# Fitting a minibinder to a cysteine-rich helical surface

The target, a bacterial four-helix bundle copper-binding protein, presents helices lined with cysteine and alanine. These small side chains offer few strong hydrogen bonds, so a binder must match a largely nonpolar surface closely while accommodating the charged residues around it. All structures and binding changes here come from a computational model that scores predicted interfaces, not from measurement.

Target sequence: MANHQFQECIDACLSCAQVCTHCATACLQEENVAHLRKCIQLDMECAAICRAAAEVMTLVSDFSAHMCRVCADACSACANECEEHAAMGDQDQMLWSTLD

Starting minibinder, 91 residues: MEKKSTKLYKKLKKLIQKAISLVKKSPSGNPVGKYFFKVIIIQANLLKKLLRILRKNGKNTEIIIYKVLKRIYKRIKKIIKKFPKAAKKKK

The binder initially lays its second helix along the cysteines. Each step makes substitutions in the running best and is compared with it.

## L46V

Predicted affinity decreases with L46V. Binder Leu46, in helix 2, lies against target Ala12, Cys13 and Cys16. Valine keeps these neighbours and adds Cys75, so the contacts do not explain the loss. The starting design remains the running best.

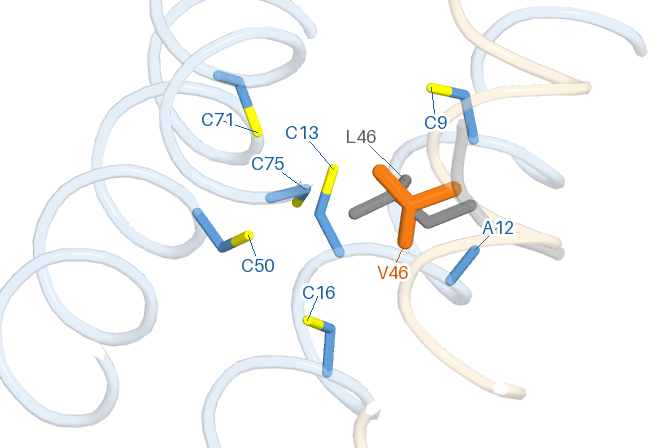
L46V near target Ala12, Cys13, Cys16 and Cys75, with the old side chain gray, the new one orange and target residues blue. Dashes in these pictures mark polar contacts in a single prediction; some don't hold up in repeat predictions, and the text doesn't count them.

## I42A

I42A comes out ahead in the prediction and becomes the running best. In helix 2, binder Ile42 touches target Cys16 and Val19, whereas alanine reaches only Val19. Less bulk may let the helix settle more comfortably against the target.

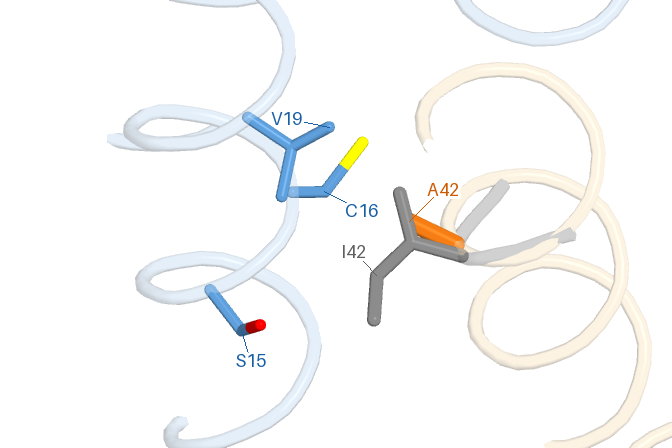
I42A beside target Ser15, Cys16 and Val19.

## F37Q + L50Y

With F37Q + L50Y, predicted affinity drops sharply, and the model cannot place the binder reliably. Binder Phe37 previously touched target Ala86, while Leu50 sat among target Cys9, Cys68, Cys71 and Ala72. Tyrosine may crowd that patch, but the polar glutamine could also be responsible.

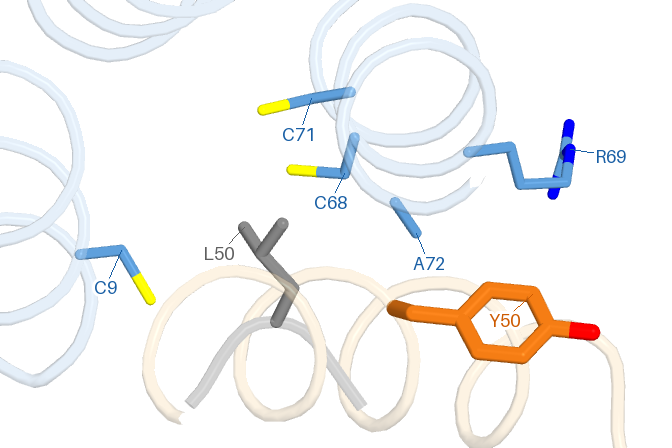
L50Y, overlaid on the earlier design's pose, near target Cys9, Cys68, Cys71 and Ala72.

## V32L + Q43F + K49E

Predicted affinity increases with V32L + Q43F + K49E, giving a new running best in an adjusted position. Binder Leu32 keeps valine's contacts with target Ala26, Cys27 and Glu30. Phe43 gives up glutamine's hydrogen bond to the backbone of target Ala79 and lies against Cys75, Ser76 and Ala79. Binder Glu49 loses lysine's salt bridge to target Glu8. Nonpolar packing plausibly outweighs the lost polar bonds, though no substitution is isolated.

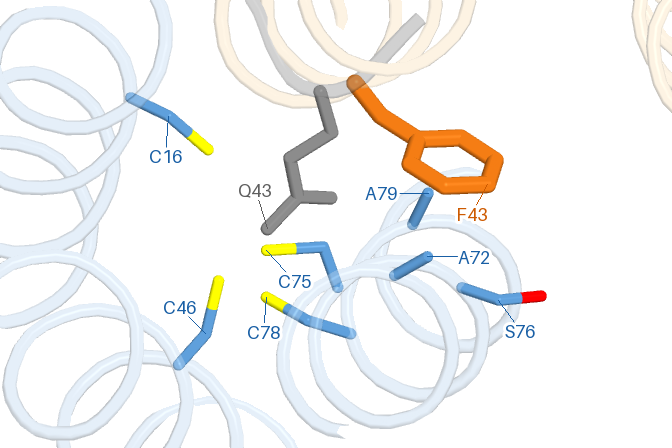
Q43F among target Cys16, Cys75, Ser76, Cys78 and Ala79.

## G58L + V68T

G58L + V68T falls far behind in the prediction. Neither original residue holds a stable contact. Binder Leu58, in a loop, now reaches target Ala65, and Thr68 in helix 3 grazes target Ser76. The binder moves, and its Ile53 leaves target Met57 and Ala65. Losing a flexible glycine may strain the turn.

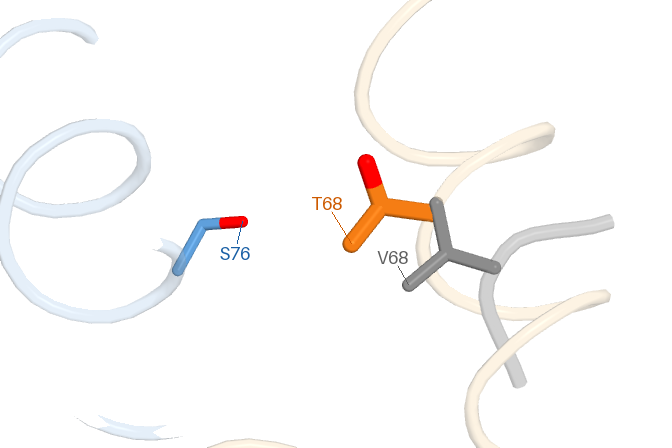
V68T beside target Ser76.

## N30M + K56Y

A large decrease in predicted affinity follows N30M + K56Y. Binder Asn30, in a loop, hydrogen-bonds to the backbone of target His85, which methionine's side chain cannot do. Binder position 56 has no lasting contact before or after. The lost bond may contribute, as may the binder's repositioning.

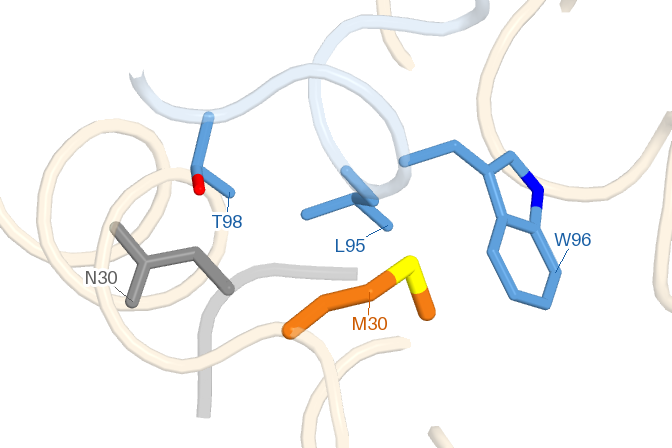
N30M, with the old binder overlaid on the new pose, near target Leu95, Trp96 and Thr98.

## G29D

G29D comes out far behind in the prediction. Neither residue at this loop position engages the target, yet the binder shifts, separating its Phe37 from target Ala86 and its Ile53 from target Met57. The loop may need a backbone shape that glycine adopts more easily.

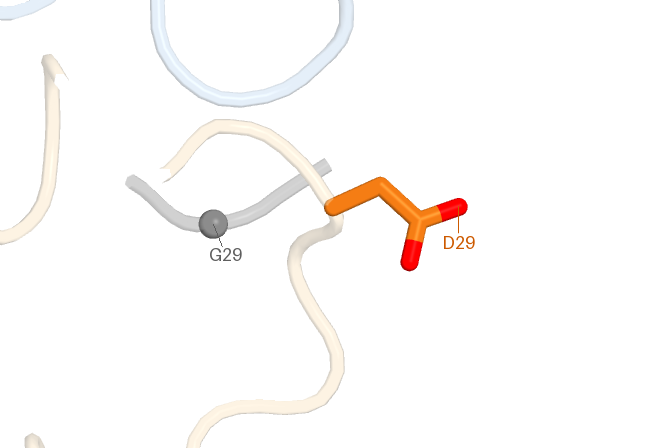
G29D, with the old binder overlaid on the new pose and no target residue close enough to draw.

## Y35L + L46V + I65L

Predicted affinity decreases steeply with Y35L + L46V + I65L. Binder Tyr35 covers target His22, Cys23 and Ala26, while leucine retains only His22. Binder Val46 trades target Cys75 for Cys16, and position 65 stays off the interface. L46V was already unfavorable alone, and reduced coverage at position 35 may add to the cost.

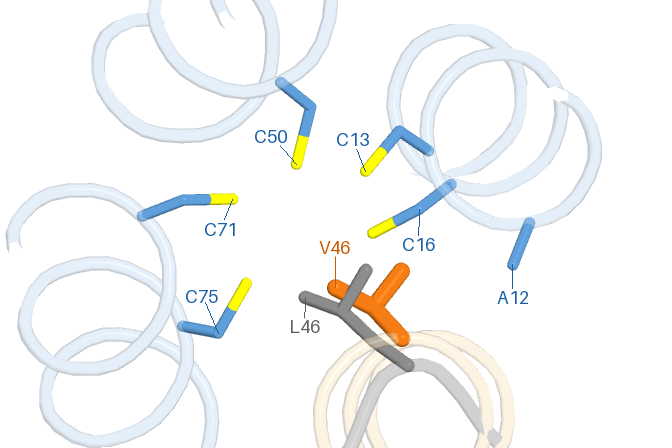
L46V near target Ala12, Cys13, Cys16 and Cys75.

## K38I + K56Y

The prediction puts K38I + K56Y far behind. Binder Ile38 rests on target Val19, which lysine only brushed, and Tyr56 finds target Gln5. However, the binder moves and its Ile53 loses target Met57 and Ala65. New peripheral contacts apparently do not compensate for the disturbed fit.

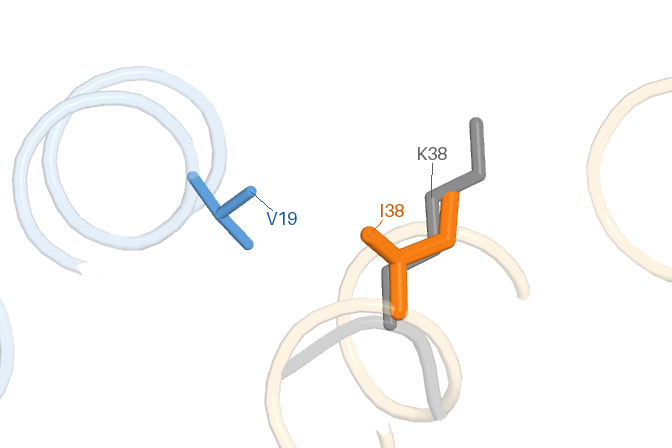
K38I beside target Val19.

## N57V + T61E + R75I

For N57V + T61E + R75I, predicted affinity decreases. Binder Val57 loses asparagine's faint contacts with target Ala65 and Arg69, while Glu61 newly reaches that arginine. In helix 3, binder Ile75 still touches target Glu83 but cannot form arginine's salt bridge, a plausible cost.

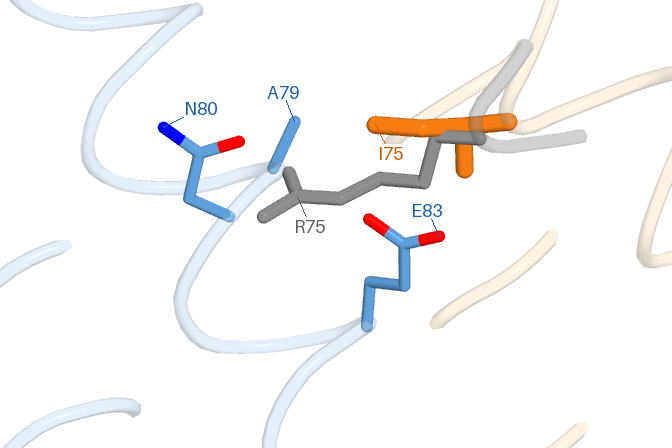
R75I, with the old binder overlaid on the new pose, near target Ala79, Asn80 and Glu83.

## Y35P + F37L

Y35P + F37L comes out behind in the prediction. Binder Pro35 preserves tyrosine's contacts with target His22, Cys23 and Ala26, but Leu37 loses phenylalanine's contact with target Ala86. That gap may matter, as may proline's tendency to distort helices.

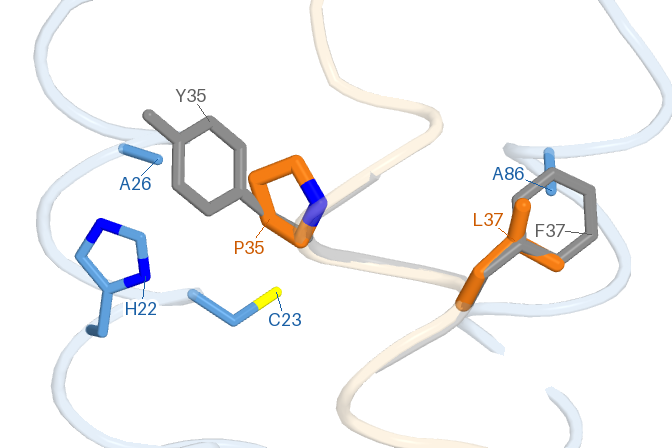
Y35P + F37L near target His22, Cys23, Ala26 and Ala86.

## I53L + R75T + F83Y

Predicted affinity plunges with I53L + R75T + F83Y, leaving no dependable placement. Beforehand, binder Ile53 nestled among target Phe6, Cys9, Met57, Ala65 and Cys68, Arg75 paired with target Glu83, and Phe83 touched target Ala87. Threonine cannot supply the charge pair, but the causes cannot be separated.

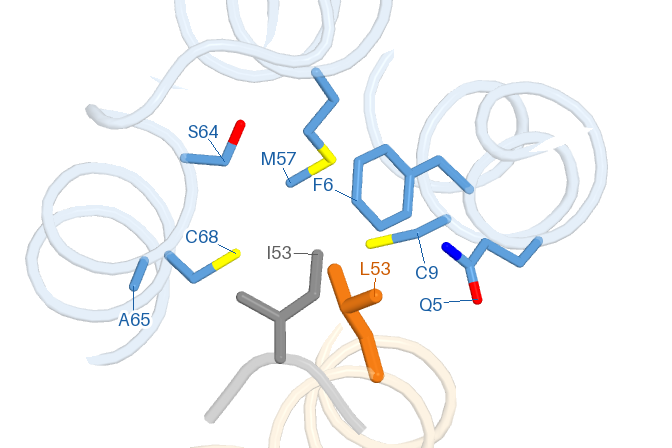
I53L among target Phe6, Cys9, Met57, Ala65 and Cys68.

## G33F

G33F leaves predicted affinity about level. In helix 2, binder Gly33 only skims target Ala86, while phenylalanine rests against it, with some movement of the binder. The ring seems tolerated without benefit, and the running best stands.

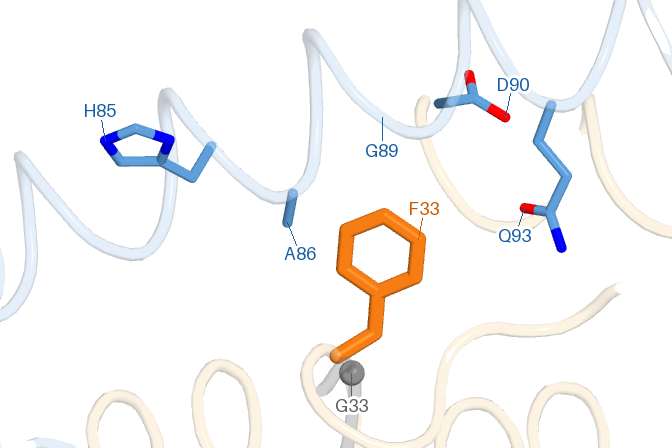
G33F near target His85 and Ala86.

## I53Y + L54F

The prediction is essentially unchanged by I53Y + L54F. Binder Tyr53 now hydrogen-bonds to target Glu8, while Phe54 takes over isoleucine's contacts with target Phe6, Met57 and Ala65. One residue appears to fill the space the other vacates. The pair is not carried forward.

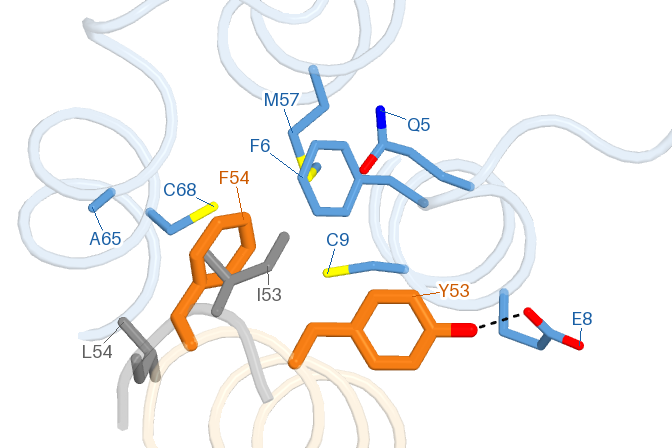
I53Y + L54F near target Phe6, Glu8, Met57, Ala65 and Cys68.

## F36V + R75E

F36V + R75E lands far behind in the prediction, and the binder's position becomes uncertain. Binder Phe36 had spanned target Cys23, Cys27, Cys39, Cys82, His85 and Ala86, probably too wide an area for valine. Binder Glu75 also replaces attraction to target Glu83 with likely repulsion. Either could be costly.

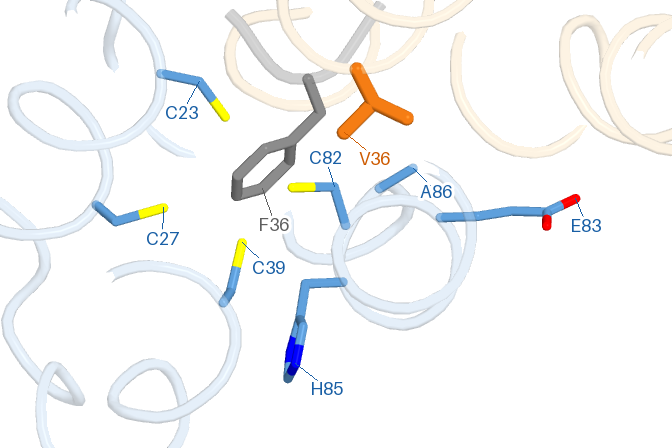
F36V among target Cys23, Cys27, Cys39, Cys82 and His85.

## L50M + T61E

With L50M + T61E, predicted affinity increases, and this becomes the running best. Binder Met50 keeps leucine's contacts with target Cys9 and Cys68 and adds Cys71; its flexible, sulfur-containing chain plausibly suits cysteines. In helix 3, binder Glu61 forms a salt bridge with target Arg69, where threonine had no stable partner. T61E also appeared in an unfavorable combination, so its own contribution remains uncertain.

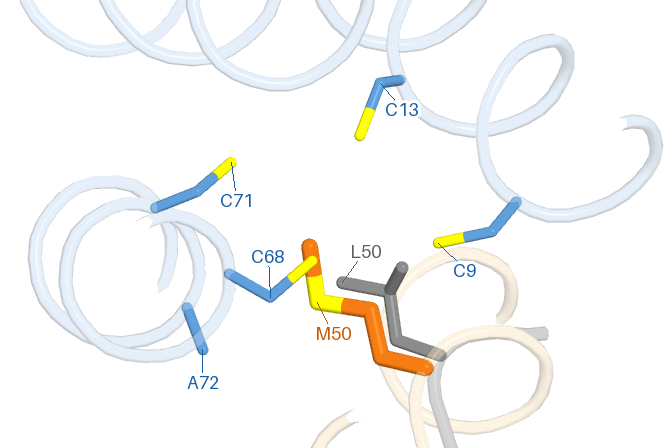
L50M near target Cys9, Cys68 and Cys71.

## I40F + L46F + K85F

Predicted affinity decreases greatly with I40F + L46F + K85F. Binder Phe40 exchanges target Glu83 for Ala79 and Trp96. Phe46 extends beyond leucine's reach to target Cys9, Cys16, Cys50 and Cys71, while binder position 85 stays out of contact. The rings may crowd the interface, since the binder shifts and its Val39 loses target Cys82.

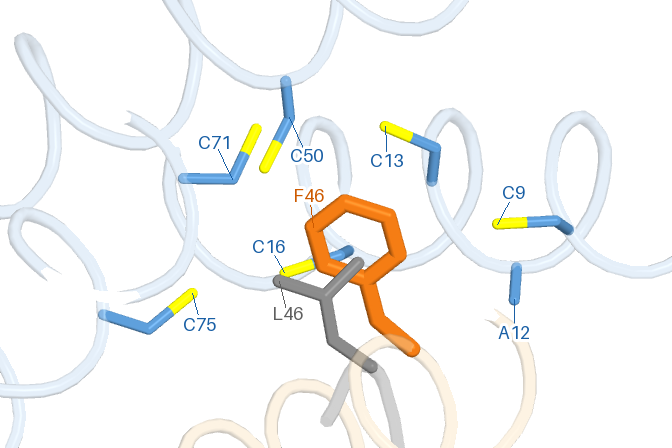
L46F among target Cys9, Cys13, Cys16, Cys50, Cys71 and Cys75.

## The resulting design

The overall best carries V32L + I42A + Q43F + K49E + L50M + T61E. It comes out far ahead of the start in the prediction, with a confidently modelled interface.

Final sequence: MEKKSTKLYKKLKKLIQKAISLVKKSPSGNPLGKYFFKVIIAFANLLKEMLRILRKNGKNEEIIIYKVLKRIYKRIKKIIKKFPKAAKKKK

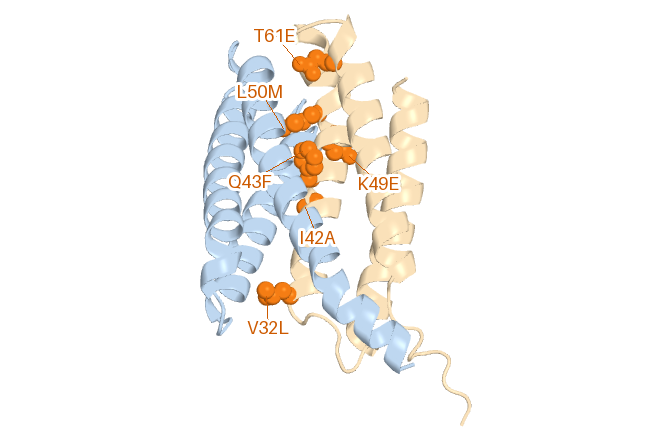
The final complex, with the target pale blue, the binder pale orange and side chains that differ from the start as orange spheres.

## What the target asks of a binder

The predictions favor a nonpolar face on binder helix 2, sized to the target's cysteines and alanines. It has aromatic rings at 35, 36, 37 and 43, small alanine at 42, leucine at 46 and flexible methionine at 50. Leu32, Val39 and Ile40 complete the face, while Ile53, or Phe54 alongside Tyr53, covers the patch around target Phe6 and Met57. Only the preferences at 42 and 46 rest on single substitutions.

On helix 3, the predictions favor complementary charges: binder Glu61 for target Arg69, and binder Arg71 and Arg75 for target Glu83. Every variant lacking Arg75 falls behind, although each carries other substitutions too.

They disfavor aspartate at binder Gly29 and valine at 46, and, less certainly, replacing Gly58 or Asn30, shrinking Phe36, or adding rings at 40, 46, 50 or 56. Extra contacts alone do not ensure higher predicted affinity.